# A Nanobody on a Thermus SWIM-Type Domain, Design by Design

The target is a SWIM-type domain-containing protein from Thermus; SWIM domains are known as small zinc-binding modules. The binder is a nanobody, and it covers a surface built from strands, loops and a stretch of helix. Every structure and outcome here is a structure prediction model's opinion of the interface, not a laboratory measurement.

Target sequence: MPLKERLFQTLSKLEKAKALLGKVHPVAGMDGIFVVESEAQPGKRYLVDLEAETCTCPAYAQGKTRPCKHQVAVVLSLWLREKRERAQARTEARAAERPVA

Starting nanobody: QVQLVESGGGLVQAGGSLRLSCAASGNIRNVEQNGWYRQTPGSQRELVATIERKNNNYAGNTNYVDSVKGRFTISGDNAKNTVYLQMSSLKPEDTAVYYCNLLVQLGDYTSYALYWGQGTQVTVSS

Residues are numbered sequentially along each chain, not by an antibody scheme.

The covered surface has a greasy part, with the target's Met30, Ile33, Val35 and Leu47, bordered by His25 and Arg45. The binder's third loop (CDR3) lies here through Leu103, Tyr112 and Leu114. Further along are the target's Lys44, Glu51 and Thr56, met by Gln44, Leu47, Thr50 and Glu52 of the binder. At the far edge, the binder's framework residues Asn63, Val65 and Asp66 meet the target's Pro58, Ala61 and Gln62.

Each design below changes the reference, meaning the best-ranked design so far. A design becomes the new reference only if it is predicted to bind better.

## 1. Leu114Glu

Following Leu114Glu, predicted binding to the target is greatly reduced, and the starting design remains the reference. Leu114, in CDR3, nestles against the target's Met30, Ile33 and Leu47. The model cannot place the Glu114 variant with confidence, so its new contacts are unknown. A likely reason is that a charged side chain is poorly suited to such greasy surroundings.

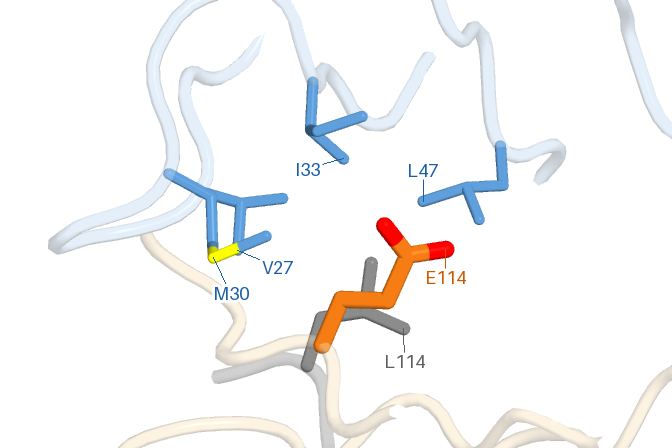
Leu114Glu in close-up, with the old side chain in gray, the new one in orange and the target's Val27, Met30, Ile33 and Leu47 in blue. Here and below, any dashes link polar atoms that lie close in one sampled model; some don't hold up in repeat predictions, and the text doesn't count them.

## 2. Gln33Asn and Gln105Glu

If Gln33Asn and Gln105Glu are made together, binding is predicted to be compromised; the reference stays. In CDR1, the Gln33 side chain hydrogen-bonds to the backbone of the target's Arg45, while Gln105 in CDR3 only grazes that residue. No trustworthy pose exists for the pair. Asparagine is shorter than glutamine and may not reach as well, but the two changes cannot be separated.

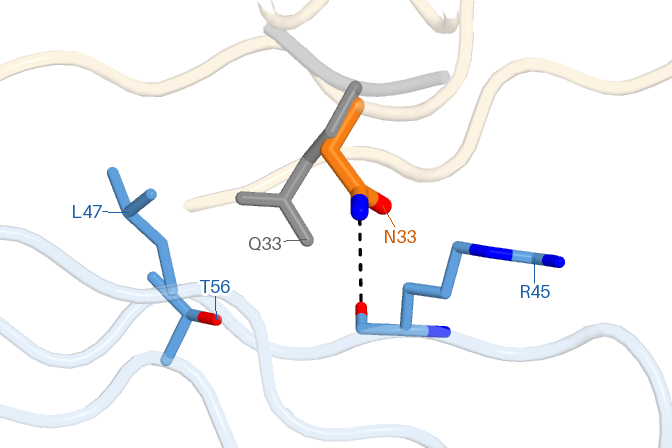
Gln33Asn in close-up, with the target's Arg45, Leu47 and Thr56.

## 3. Glu52Gln and Leu114Ile

Now, when it comes to Glu52Gln with Leu114Ile, predicted binding gets worse, and the reference is kept. Glu52, in CDR2, rests on the target's Lys44; Gln52 still does, and adds contact with Gly43, including a hydrogen bond to its backbone. Ile114 keeps Leu47 but trades Met30 and Ile33 for Val27. Elsewhere, Gln44 loses its hydrogen bond to the backbone of the target's Glu51. Isoleucine is as greasy as leucine but shaped differently, which may matter here, though the loss belongs to the pair.

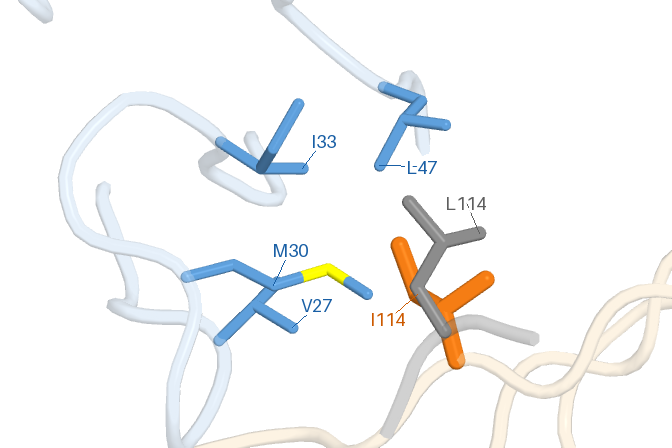
Leu114Ile in close-up, with the target's Val27, Met30, Ile33 and Leu47.

## 4. Tyr112Val

Affinity annotation, as predicted, for Tyr112Val: a steep decline from the reference, which stays in place. Tyr112, in CDR3, lies against the target's His25, Val35 and Arg45, hydrogen-bonds to Arg45, and pairs backbone to backbone with Ala28. The valine variant has no reliable pose. Valine is much smaller and has no aromatic ring, so it probably leaves much of this surface uncovered.

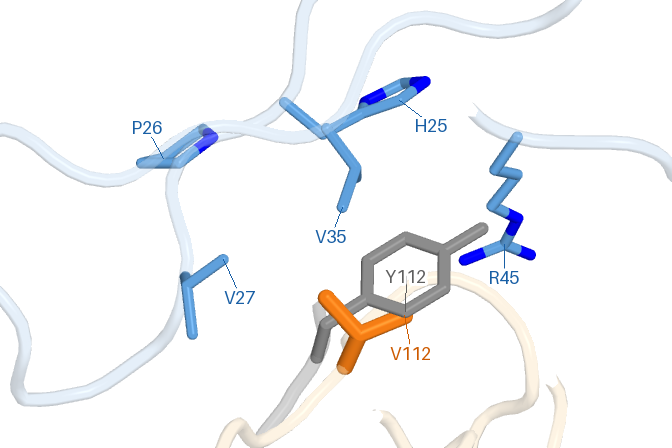
Tyr112Val in close-up, with the target's His25, Pro26, Val27, Val35 and Arg45.

## 5. Thr110Ser

Benchmarked against the reference, the Thr110Ser variant ranks about equally for predicted binding, so it is not carried forward. Thr110, in CDR3, makes only light contact with the target's His25 and Pro26. With Ser110, the binder's backbone at this position hydrogen-bonds to His25, while Gln44 loses its bond to the backbone of Glu51. The gain and the loss may roughly cancel.

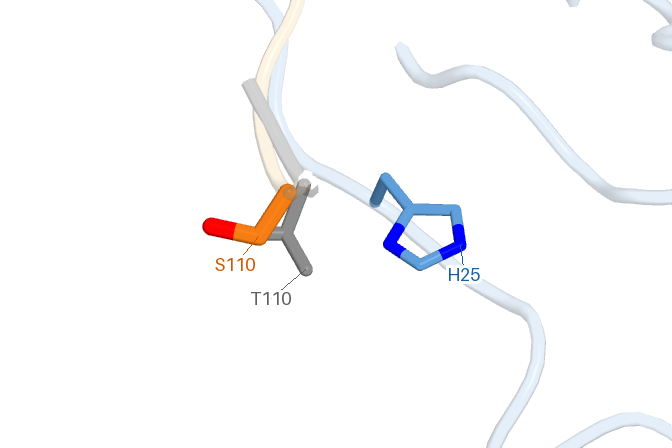
Thr110Ser in close-up, with the target's His25.

## 6. Tyr112Ile

Should Tyr112Ile be made, recognition of the target is predicted to deteriorate sharply; the reference is unchanged. The starting tyrosine has the same contacts as before: His25, Val35 and Arg45 under its side chain, and Ala28 along the backbone. Ile112 yields no dependable pose. Isoleucine is bulkier than valine but equally lacks a ring, which suggests that greasiness alone does not replace the aromatic side chain.

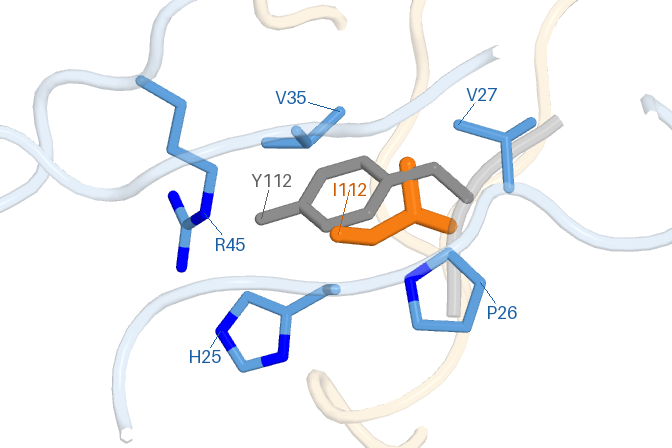
Tyr112Ile in close-up, with the target's His25, Pro26, Val27, Val35 and Arg45.

## 7. Leu103Ser and Ser111Asn

Following Leu103Ser and Ser111Asn, predicted binding to the target is greatly reduced, and neither change is kept. Both sit in CDR3. Leu103 presses on the target's Val35, and Ser111 brushes Pro26. The model settles on no clear pose for the pair. Serine is small and polar, so it probably covers Val35 poorly, but the share of Ser111Asn is unknown.

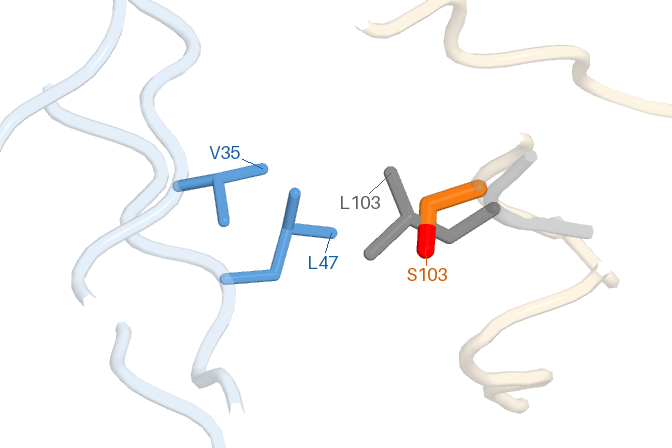
Leu103Ser in close-up, with the target's Val35 and Leu47.

## 8. Gln33Met

If Gln33Met is made, binding is predicted to improve, and this design becomes the new reference. Gln33 gives up its hydrogen bond to the backbone of the target's Arg45. In exchange, Met33 settles against Thr56, which the binder's Leu47 and Thr50 also touch. The flexible, greasy methionine probably gains more from burial here than the polar glutamine gains from its single hydrogen bond.

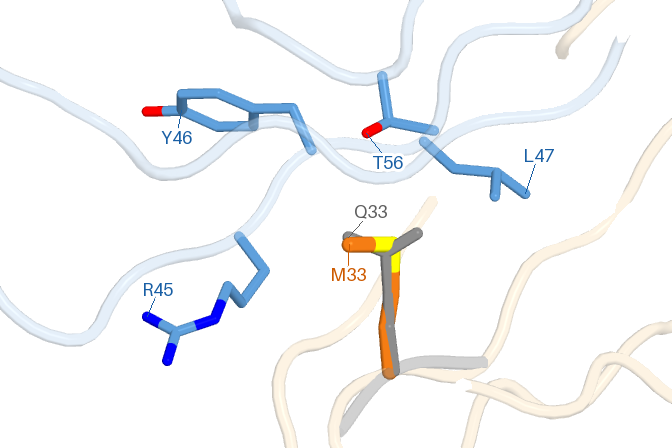
Gln33Met in close-up, with the target's Arg45, Tyr46, Leu47 and Thr56.

## 9. Leu114Tyr

Now, when it comes to Leu114Tyr, predicted binding gets much worse, and the Met33 design remains the reference. Leu114 still sits on the target's Met30, Ile33 and Leu47. With tyrosine there, no confident placement emerges. The side chain is considerably larger and carries a hydroxyl group, so it may simply not fit where leucine does.

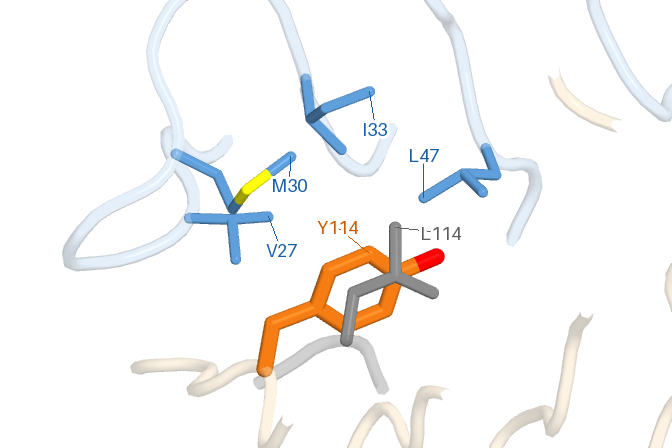
Leu114Tyr in close-up, with the target's Val27, Met30, Ile33 and Leu47.

## 10. Tyr109Arg and Tyr112Leu

Affinity annotation, as predicted, for Tyr109Arg with Tyr112Leu: a steep decline from the reference, which is retained. Tyr109, in CDR3, has no steady contact with the target. Tyr112 rests on His25 and Val35, hydrogen-bonds to Arg45 and pairs with the Ala28 backbone. The pair has no reliable pose. Leucine, like valine and isoleucine, lacks a ring, a plausible cause, although Tyr109Arg may contribute.

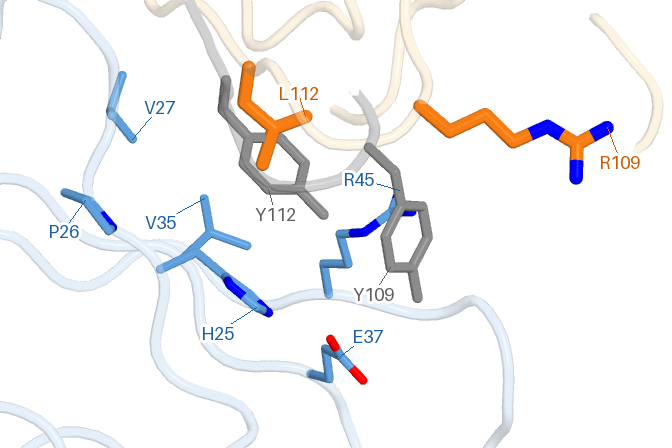
Tyr112Leu and Tyr109Arg in close-up, with the target's His25, Pro26, Val27, Val35, Glu37 and Arg45.

## 11. Tyr112Lys and Ala113Ile

Benchmarked against the reference, the Tyr112Lys and Ala113Ile variant ranks far lower for predicted binding, and it is dropped. Tyr112 keeps its contacts with the target's His25, Val35, Arg45 and Ala28, while its neighbor Ala113 just touches Val27. Where the new side chains would go is unclear. Lysine brings a positive charge close to the positive Arg45, a likely handicap, but Ala113Ile is not tested separately.

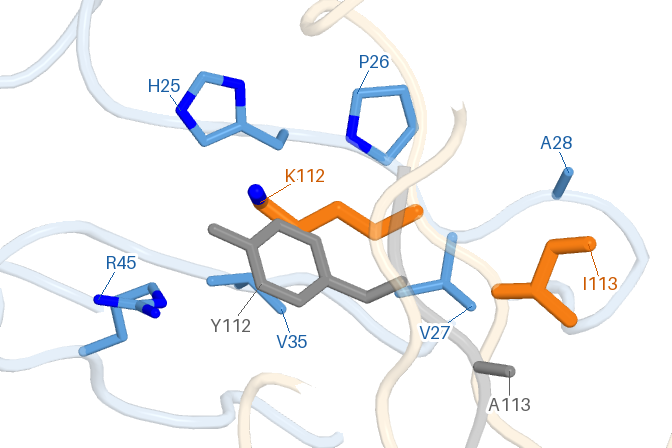
Tyr112Lys and Ala113Ile in close-up, with the target's His25, Pro26, Val27, Ala28, Val35 and Arg45.

## 12. Met33Asp and Thr110Leu

Should Met33Asp and Thr110Leu be made, recognition of the target is predicted to deteriorate sharply; Met33 and Thr110 both stay. Met33 lies on the target's Thr56, and Thr110 lightly meets His25 and Pro26. The pair gives no pose worth reading. Aspartate is short and charged, so it probably cannot replace methionine's greasy contact, though Thr110Leu may share the blame.

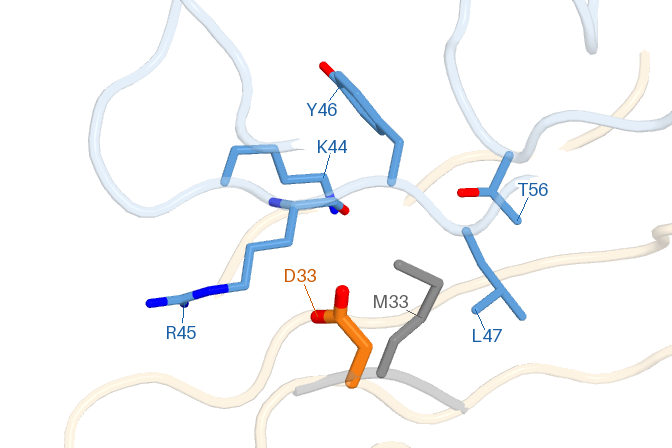
Met33Asp in close-up, with the target's Lys44, Arg45, Tyr46, Leu47 and Thr56.

## 13. Tyr109Pro and Tyr112Phe

Following Tyr109Pro and Tyr112Phe, predicted binding to the target is enhanced, and both changes enter the new reference. The backbone at Pro109 now hydrogen-bonds to the target's Arg45, where Tyr109 had no steady contact. Phe112 gives up the tyrosine's hydrogen bond to Arg45 but still covers His25, Val35 and Arg45 and pairs with the Ala28 backbone. Nearby, the binder's Glu32 forms a salt bridge with Arg45, and Gln105 hydrogen-bonds to it. Phenylalanine keeps the aromatic ring, which probably helps, but the pair shares the credit.

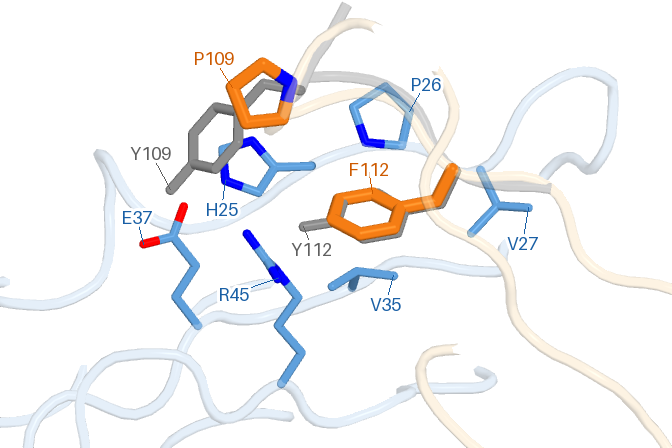
Tyr112Phe and Tyr109Pro in close-up, with the target's His25, Pro26, Val27, Val35, Glu37 and Arg45.

## 14. Thr50Ile and Phe112Ile

If Thr50Ile and Phe112Ile are made, binding is predicted to be badly compromised, and the reference holds. Thr50, in CDR2, touches the target's Thr56; Phe112 covers His25, Val35 and Arg45. The variant has no confident pose. Isoleucine again removes the ring at position 112, a likely cause, while the effect of Thr50Ile remains unresolved.

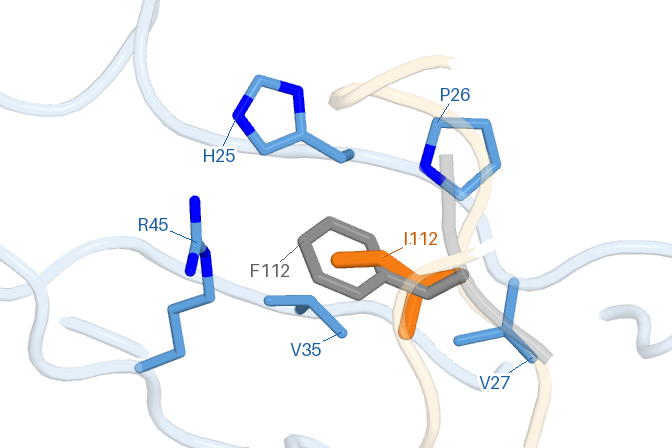
Phe112Ile in close-up, laid onto the earlier design's pose, with the target's His25, Pro26, Val27, Val35 and Arg45.

## 15. Glu32Trp and Asn101Trp

Now, when it comes to Glu32Trp with Asn101Trp, predicted binding stays about where it was, and neither change is carried forward. Glu32, in CDR1, forms a salt bridge with the target's Arg45; Trp32 instead spreads over Val35, Arg45 and Tyr46. In CDR3, Trp101 presses on Leu47, which Asn101 only skims. The whole pose shifts, and Met33 moves from Thr56 to Leu47. The new aromatic contacts may only make up for those lost.

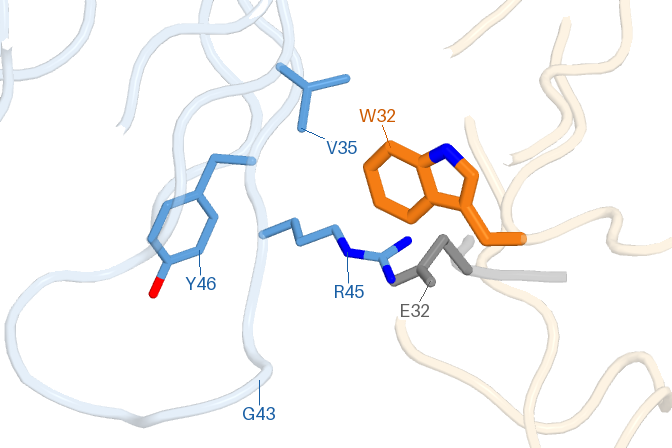
Glu32Trp in close-up, with the target's Val35, Gly43, Arg45 and Tyr46.

## 16. Glu32Leu and Glu52Asp

Affinity annotation, as predicted, for Glu32Leu with Glu52Asp: an improvement over the reference, so both changes are adopted. Leu32 gives up the salt bridge with the target's Arg45 and hardly meets it. Asp52 keeps both the packing and the salt bridge that Glu52 has with Lys44, as expected from its like charge. These contacts do not explain the gain, nor which change brings it.

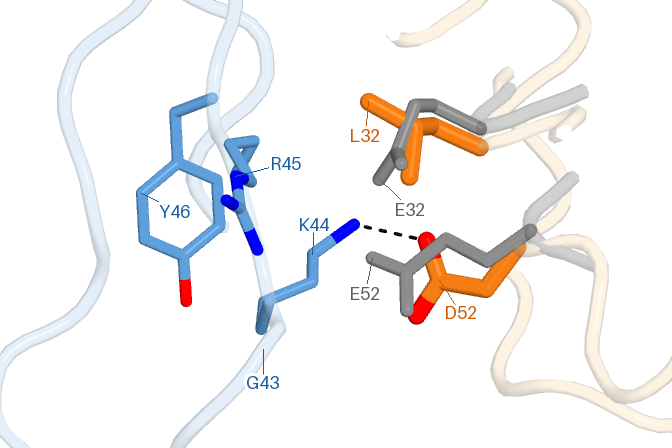
Glu52Asp and Glu32Leu in close-up, with the target's Gly43, Lys44, Arg45 and Tyr46.

## 17. Asp52Phe and Leu103Ile

Benchmarked against the reference, the Asp52Phe and Leu103Ile variant ranks far lower for predicted binding, and it is set aside. Asp52 holds the target's Lys44 through a salt bridge, and Leu103 rests on Val35. No firm pose is available for the pair. Phenylalanine has no charge to offer Lys44, a probable weakness, but Leu103Ile may also contribute.

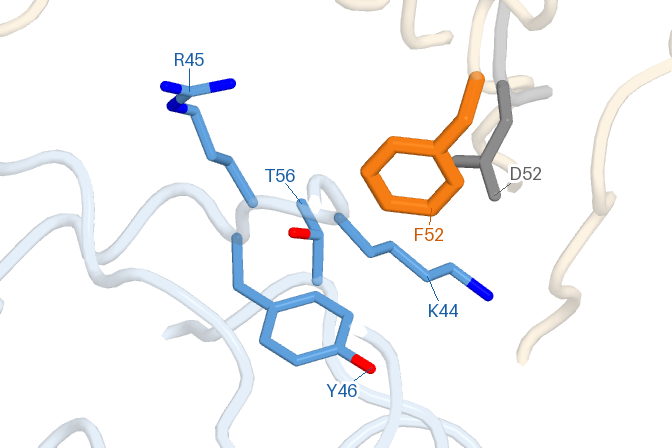
Asp52Phe in close-up, with the target's Lys44, Arg45, Tyr46 and Thr56.

## The final design

The best design is the one from design 16, carrying Glu32Leu, Gln33Met, Glu52Asp, Tyr109Pro and Tyr112Phe. It is predicted to bind far better than the start, with a confidently modelled interface.

Final nanobody: QVQLVESGGGLVQAGGSLRLSCAASGNIRNVLMNGWYRQTPGSQRELVATIDRKNNNYAGNTNYVDSVKGRFTISGDNAKNTVYLQMSSLKPEDTAVYYCNLLVQLGDPTSFALYWGQGTQVTVSS

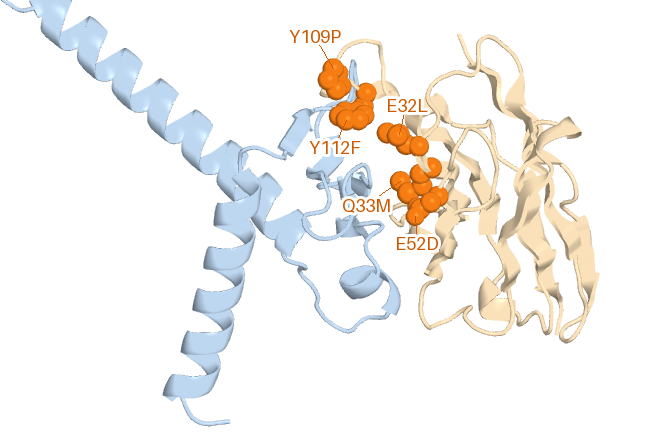
The whole final complex, with the target in pale blue, the binder in pale orange and the side chains that differ from the start as orange spheres.

## What this target wants from a binder

The predictions favor an aromatic side chain at binder position 112, over the target's His25, Val35 and Arg45. Tyrosine serves and phenylalanine appears in an improved pair, while valine and isoleucine fail alone, and leucine and lysine fail in pairs.

Position 114 favors leucine against Met30, Ile33 and Leu47. Glutamate and tyrosine fail there alone; isoleucine loses only as part of a pair. Leucine also looks best kept at 103, on Val35, though serine and isoleucine were each tried only alongside another change.

At position 33, greasy, flexible methionine beats glutamine on its own. Asparagine and aspartate appear only in losing pairs, so the case against them is weaker.

Position 52 seems to want a negative charge facing Lys44. Aspartate sits in an improved pair, and glutamine and phenylalanine in losing ones. Position 32 looks more tolerant, since the design improves even as its salt bridge with Arg45 disappears. Proline at 109 is promising but unproven alone, and serine at 110 changes little.

The framework contacts from Gln44, Leu47, Asn63, Val65 and Asp66 persist in the final model. They were never varied, so keeping them is prudent rather than tested. Above all, the predictions advise against putting charge into the greasy patch at 114 or giving up the ring at 112.